Reshaping a minibinder against the KH-like domain of Der

The surface this binder covers runs from a short stretch of helix, across several strands, to the tail of the KH-like domain of Der, a GTPase from Thermodesulfovibrio yellowstonii. The binder, 76 residues long, meets it with its first and fourth helices.

Target sequence: KRVSTSELNRLFSEKLKDVIMSSHGKELKFYYITQVNVAPPTFVVFVNDQSAVKQHHIKFIEKLLRETFHFKFSPINIKIKQRK

Starting binder: SETFSIPADELRIMALALGLDPELAELFVKVVEENGGRITKRELLRIAKEYAGDDEEIIEVVEDIIDPLEVIQEYQ

Here is the predicted structure of the unmutated complex.
Amino acid sequence: KRVSTSELNRLFSEKLKDVIMSSHGKELKFYYITQVNVAPPTFVVFVNDQSAVKQHHIKFIEKLLRETFHFKFSPINIKIKQRK
Amino acid sequence: SETFSIPADELRIMALALGLDPELAELFVKVVEENGGRITKRELLRIAKEYAGDDEEIIEVVEDIIDPLEVIQEYQ
């Protein structure tokens, strides 16, 4: 199952723009998401600070993708990359 | 020179999400549209230089686009 980059980034803009998590006095910002593989579904997420991403952020993104795009029971791989 | 394969509408979304000037983003998009979904690193740098000259800030912004293109290329 492939999800368009447009739909992914619309979802991120709607649901993750307002998730402001102050870790060490800094906001965690999610810039961009795209799907790079379908089997298993694999998504690359670009952020401002990779070290600020915790497991609960990854689980939140996973849950959001499963619920929005109906990825029942399949493994979802989420790769975090820092904007240089 | 490294060649990136990316649909034009995906490049537009990426460039705007990463903060590239919309006018420069459209210049990149036009090259991708004209070349069947392909653009080279050399073309990206040439277009950026023509757009903004030798401005170091613009070169850094273009590198912000090249980095995710290289990352995504690894999965193709």

Every structure and outcome here is computed, and none has been confirmed by experiment. Each round makes one or more replacements in the best design so far, called the reference, and compares the two.

Round one puts tryptophan in place of the binder's Ile13, which may make it a weaker binder than the reference. The isoleucine, on the first helix, rests against the target's helical residues Thr5, Ser6 and Asn9. With tryptophan, the complex cannot be modelled with confidence, perhaps because the large ring does not fit there. Ile13 stays.

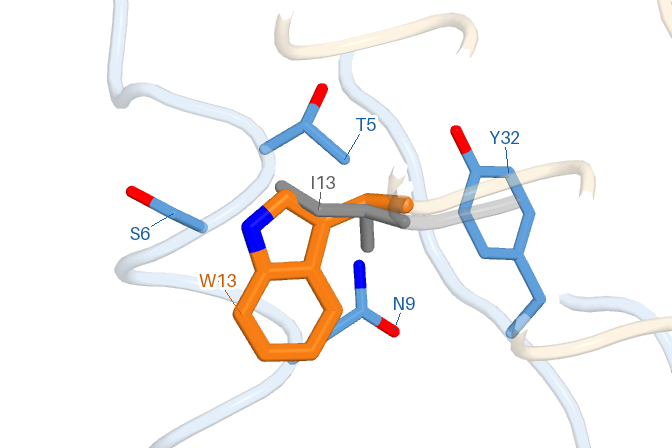
Tryptophan (orange, the new side chain) in place of Ile13 (gray, the old one), with the target's Thr5, Ser6, Asn9 and Tyr32 in blue. These views use one predicted model apiece and draw its polar contacts as dashes; a bond that most other predictions lack is treated as absent in the text.

Round two sets alanine in place of Pro68 against the reference, and the predicted advantage goes to the variant. Both residues touch the target's Phe46 from the fourth helix, so the contacts do not explain the gain. Proline lacks the backbone hydrogen that helices use for bonding, and alanine may simply make a more regular helix. Ala68 joins the reference.

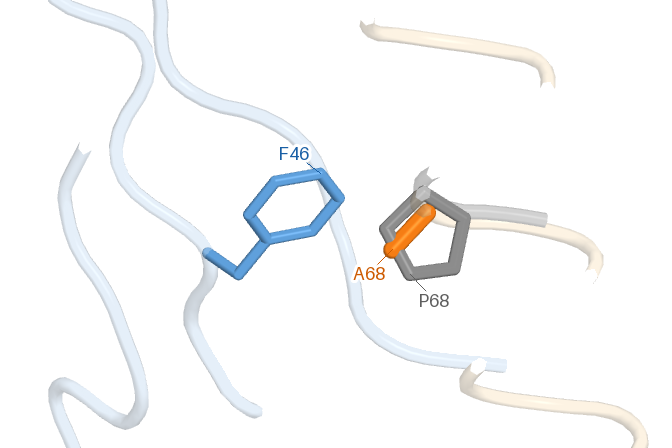
Alanine in place of Pro68, with the target's Phe46.

Round three combines glutamate in place of Ile13 with serine in place of Ala17, and the reference is predicted to be the better binder. Ser17 lies against the target's Tyr32 just as alanine does. Glu13 keeps Asn9 but loses Thr5 and Ser6, which makes it the likelier cause, though the pair cannot be separated here. Neither is kept.

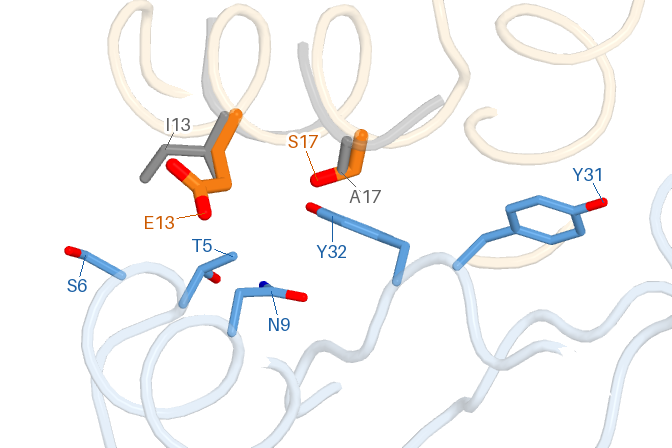
Glutamate in place of Ile13 and serine in place of Ala17, with the target's Thr5, Ser6, Asn9, Tyr31 and Tyr32.

In round four, methionine in place of Ile13 is expected to leave the binder less able to bind. Methionine still reaches the target's Ser6 and Asn9, but not Thr5. It is hydrophobic and similar in size to isoleucine, so the missing ingredient may be the compact, branched shape. The reference stands.

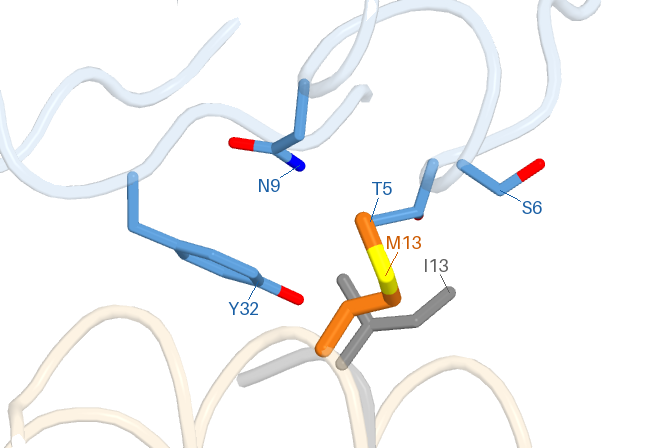
Methionine in place of Ile13, with the target's Thr5, Ser6, Asn9 and Tyr32.

When round five models leucine in place of Met14 together with glutamate in place of Tyr75, the complex is stabilized. Leu14, on the first helix, takes over methionine's contact with the target's Tyr32. Glu75, at the end of the fourth, preserves tyrosine's packing against the target's Val36 and Val44 and adds salt bridges to its Lys79 and Lys81.

Elsewhere, the binder's Ile13 now touches Tyr32, its Ile72 touches Phe46 and its Gln76 touches Val36. An acid beside lysines is an appealing explanation, but neither replacement is tested alone. Both are carried forward.

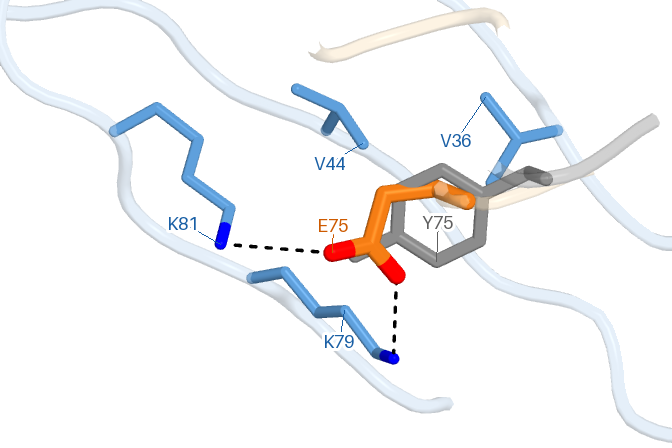
Glutamate in place of Tyr75, with the target's Val36, Val44, Lys79 and Lys81.

Round six brings serine in place of Ile72, which may render the binder far less potent than the reference. From the fourth helix, isoleucine covers Thr34 and Phe46 on the target's strands. The serine variant yields no reliable model of the complex, suggesting that a small polar group cannot stand in for this hydrophobic packing. Ile72 remains.

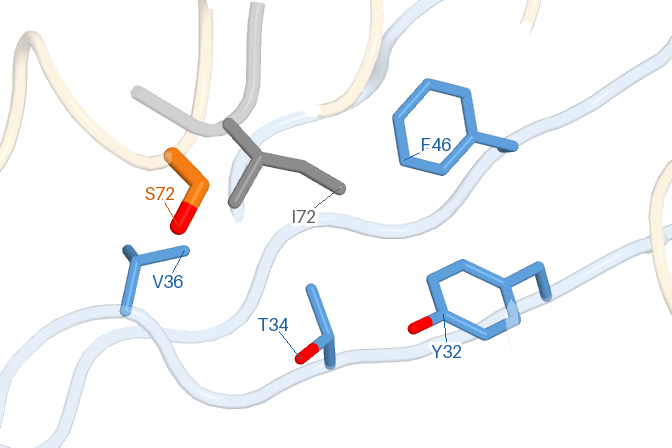
Serine in place of Ile72, with the target's Tyr32, Thr34, Val36 and Phe46.

Round seven compares asparagine in place of Asp64 with the reference, and the reference has a large predicted advantage. The aspartate, on the fourth helix, leans on Arg83 in the target's tail and forms a salt bridge with it. Asparagine has nearly the same shape but no charge, and it touches Lys84 instead.

The binder's Asp67 picks up a salt bridge to Lys84, and its Glu10 a hydrogen bond to the target's Thr5, but these do not make up the difference. The charge at 64 appears to matter, and aspartate is retained.

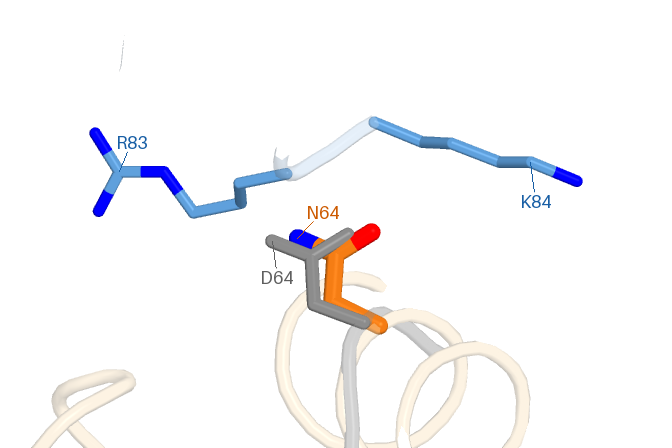
Asparagine in place of Asp64, with the target's Arg83 and Lys84.

Round eight tries alanine in place of Ile13, and of the two designs the reference is predicted to bind much better. Isoleucine by now spans the target's Thr5, Ser6, Asn9 and Tyr32, whereas alanine only grazes Thr5 and Tyr32. The binder's Glu10 again bonds to Thr5, but a methyl group seems too small to fill the space. Alanine is dropped.

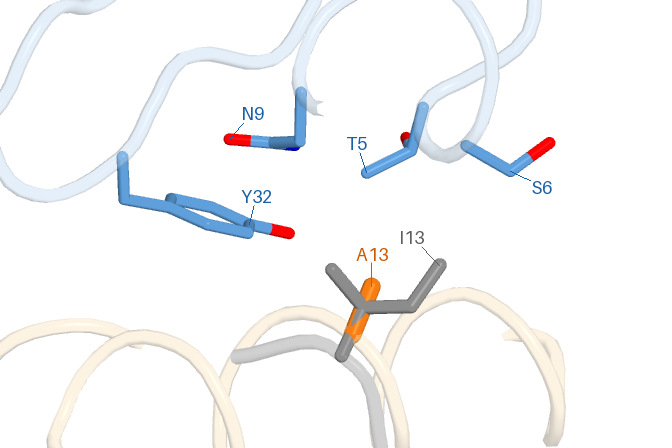
Alanine in place of Ile13, with the target's Thr5, Ser6, Asn9 and Tyr32.

In round nine, threonine in place of Glu60 is expected to leave the binder about as able to bind as before. This position is on the fourth helix, but neither side chain makes lasting contact with the target, which probably explains why losing the charge matters so little. The reference keeps Glu60.

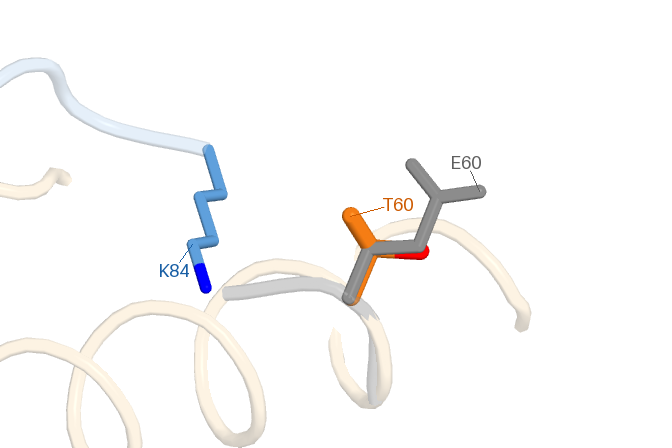
Threonine in place of Glu60, with the target's Lys84.

When round ten models lysine in place of Glu75 and proline in place of Gln76, the complex is strongly destabilized. Position 75 loses its packing against the target's Val36, Val44 and Lys79, along with the salt bridges to Lys79 and Lys81. Position 76, the binder's last residue, lets go of Val36, and the binder's Leu18 loses touch with the target's Tyr31.

Repulsion between the new lysine and the target's lysines is plausible, although proline may share the blame. Both replacements are discarded.

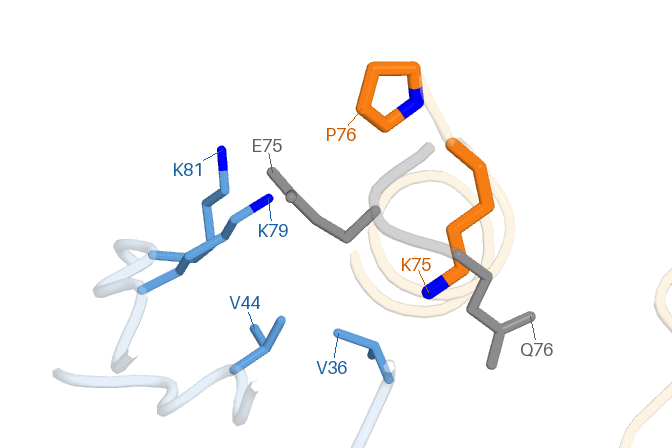
Lysine in place of Glu75 and proline in place of Gln76, with the target's Val36, Val44, Lys79 and Lys81.

Round eleven returns to methionine in place of Ile13, which may render the binder much less potent than the current reference. This time methionine holds the target's Thr5 and Ser6 but misses Asn9 and Tyr32. The binder's Glu10 gains its bond to Thr5, while its Leu18 slips off Tyr31. In both settings, the flexible chain covers only part of what isoleucine covers. Ile13 stays.

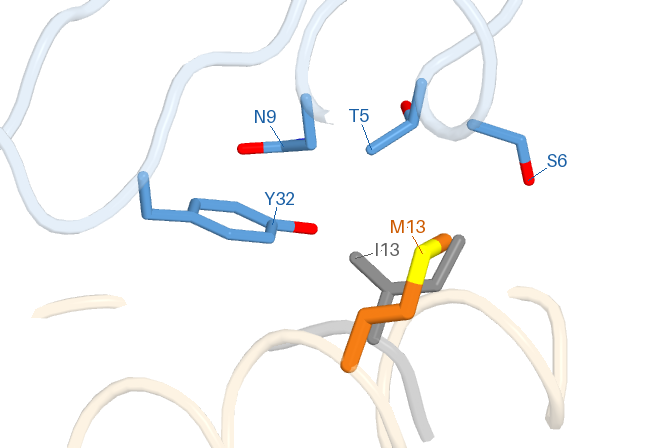
Methionine in place of Ile13, with the target's Thr5, Ser6, Asn9 and Tyr32.

Round twelve weighs tryptophan in place of Leu14 against the reference, and the prediction heavily favors the reference. Leucine lies against the target's Tyr32, as methionine did before it, while tryptophan leaves the binder's placement uncertain. There may be room here for a medium-sized side chain but not for a double ring. Leu14 is kept.

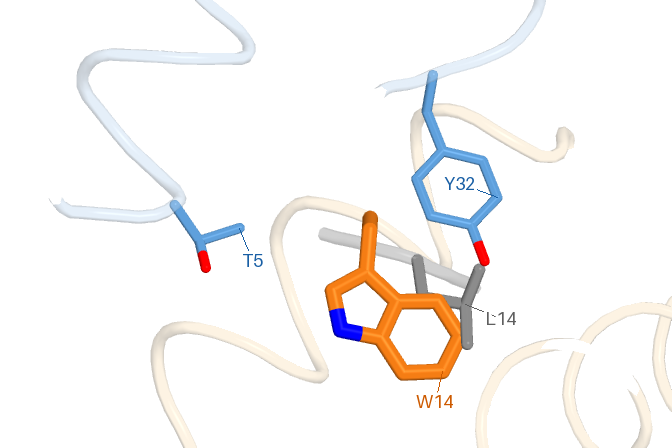
Tryptophan in place of Leu14, with the target's Thr5 and Tyr32.

Round thirteen tests glutamine in place of Ile13, and the better binder is predicted to be the reference, by a wide margin. Glutamine touches only the target's Ser6, giving up Thr5, Asn9 and Tyr32, and the bond from the binder's Glu10 to Thr5 again fails to compensate. Although this patch is largely polar, it seems to reward close hydrophobic packing from position 13. The reference is unchanged.

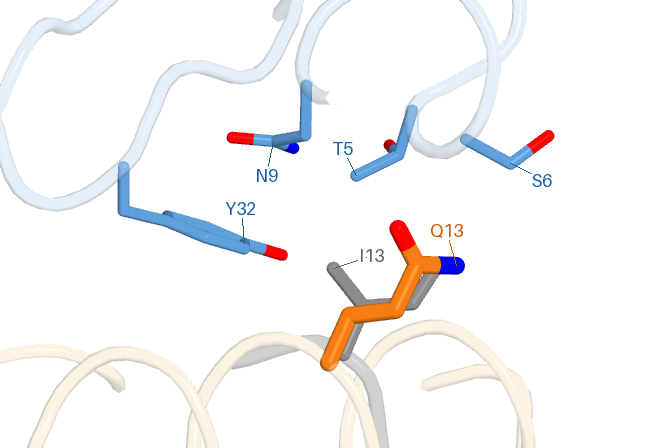
Glutamine in place of Ile13, with the target's Thr5, Ser6, Asn9 and Tyr32.

In round fourteen, asparagine in place of Ala17 is expected to leave the binder better able to bind. Alanine, on the first helix, simply rests against the target's Tyr32. Asparagine trades that for hydrogen bonds to the target's Asn9 and the backbone of its Tyr31. The binder's Glu10 also bonds to Thr5, and its Ile72 reaches Tyr32.

An amide can both donate and accept hydrogen bonds, and this one seems the right length to link the target's helix and strand, which serine did not do in round three. Asn17 enters the reference.

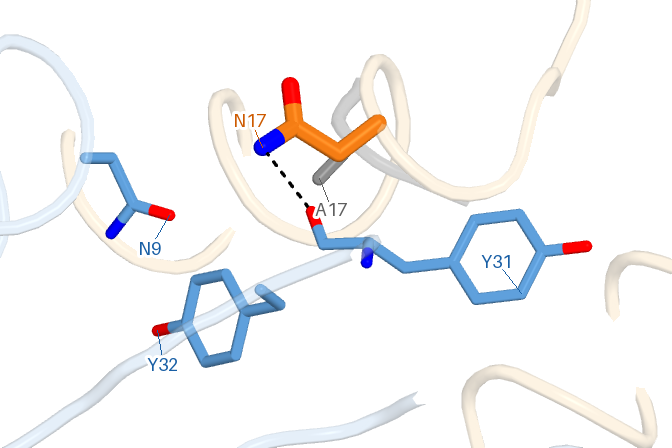
Asparagine in place of Ala17, with the target's Asn9, Tyr31 and Tyr32.

When round fifteen models glutamate in place of Asp9 on the binder, the complex is essentially unaffected. The replacement lengthens a side chain on the first helix without changing its charge, and neither version steadily engages the target. Asp9 stays.

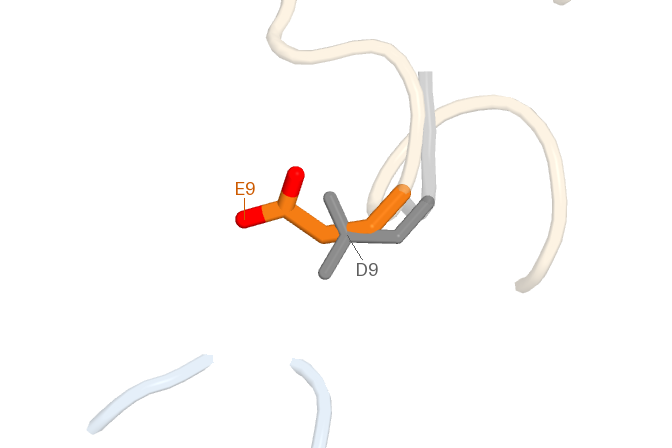
Glutamate in place of Asp9, with no target residue near enough to be drawn.

Round sixteen pairs phenylalanine in place of Leu18 with arginine in place of Glu70, which may render the binder more potent than the reference. Leucine, on the first helix, touches the target's Tyr31 and Arg83, with a backbone hydrogen bond to the latter. Phenylalanine keeps all of this and extends to the target's Phe46.

Position 70, on the fourth helix, stays out of regular contact before and after. The added aromatic packing is therefore the likelier source of the gain, though an effect of the charge reversal cannot be excluded. Both are carried forward.

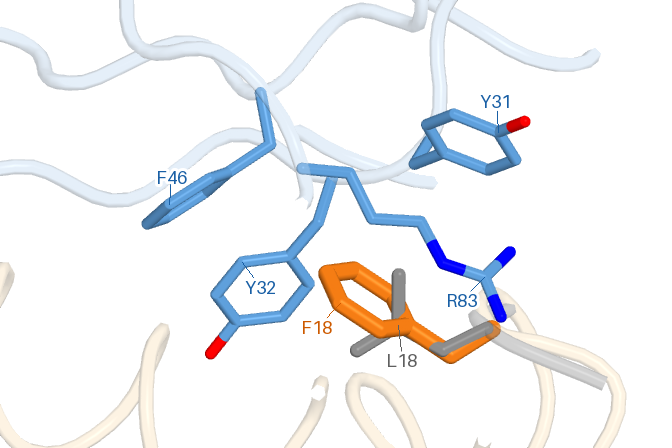
Phenylalanine in place of Leu18, with the target's Tyr31, Tyr32, Phe46 and Arg83.

Round seventeen sets tryptophan in place of Leu14 against the updated reference, and the predicted advantage lies overwhelmingly with the reference. Leucine still sits on the target's Tyr32, and tryptophan once more gives no trustworthy arrangement of the two proteins. The changes at nearby 17 and 18 apparently make no room for it, so Leu14 remains.

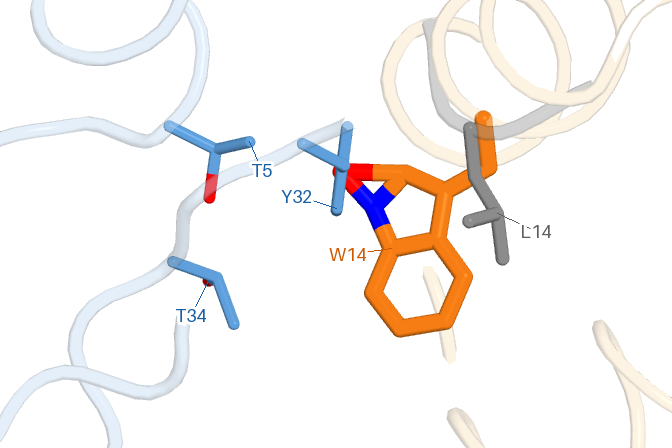
Tryptophan in place of Leu14, with the target's Thr5, Tyr32 and Thr34.

Round eighteen puts alanine in place of Val71, and neither design is predicted to be the clearly better binder. Valine, on the fourth helix, touches the target's Phe46 and Lys81, while alanine keeps only Phe46. The contact with Lys81 from this position seems dispensable. With nothing gained, the reference keeps Val71.

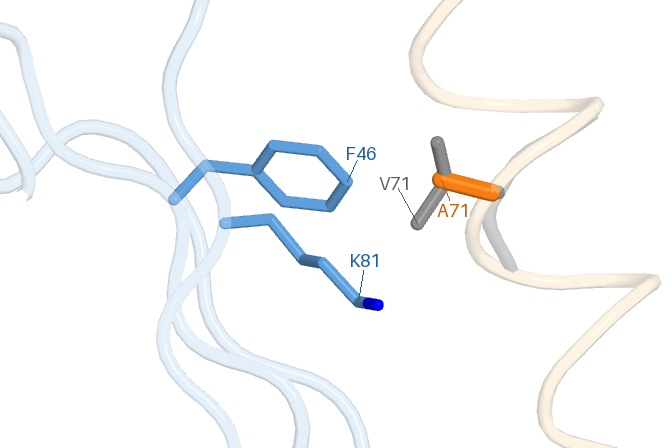
Alanine in place of Val71, with the target's Phe46 and Lys81.

The best design overall is the one from round sixteen, carrying Leu14, Asn17, Phe18, Ala68, Arg70 and Glu75. It is predicted to bind far better than the starting design, and its interface is modelled with confidence.

Final binder: SETFSIPADELRILALNFGLDPELAELFVKVVEENGGRITKRELLRIAKEYAGDDEEIIEVVEDIIDALRVIQEEQ

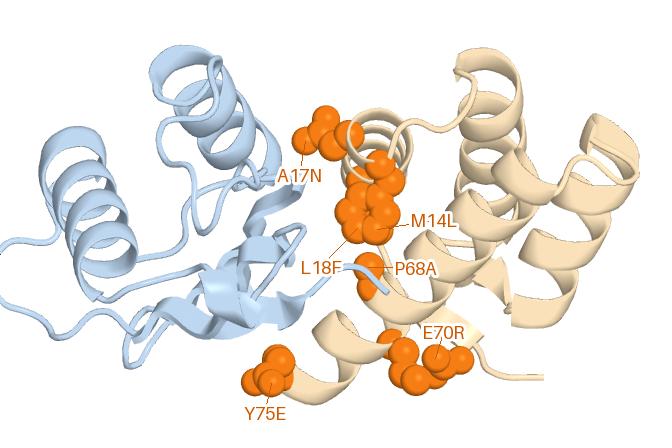
The final complex, with the target in pale blue, the binder in pale orange and the side chains that differ from the start as orange spheres.

The predictions favor a binder with a closely fitted hydrophobic center and polar partners around it. On the binder's first helix, that means isoleucine at 13 across the target's Thr5, Ser6, Asn9 and Tyr32, a medium-sized hydrophobic residue at 14 against Tyr32, and asparagine at 17 bonding to Asn9 and the Tyr31 backbone. Phenylalanine at 18 appears to suit Tyr31, Phe46 and Arg83, though it is only tested alongside another replacement.

On the fourth helix, they favor alanine over proline at 68 and isoleucine at 72, both against the target's Phe46. Acids belong opposite the target's basic residues: aspartate at 64 for Arg83 and, on less direct evidence, glutamate at 75 for Lys79 and Lys81. Binder positions 9, 60 and 71 tolerate the replacements tried. The things to avoid are smaller, bulkier, more flexible or polar substitutes at 13, tryptophan at 14, serine at 72, loss of the charge at 64, and lysine at 75 combined with proline at 76.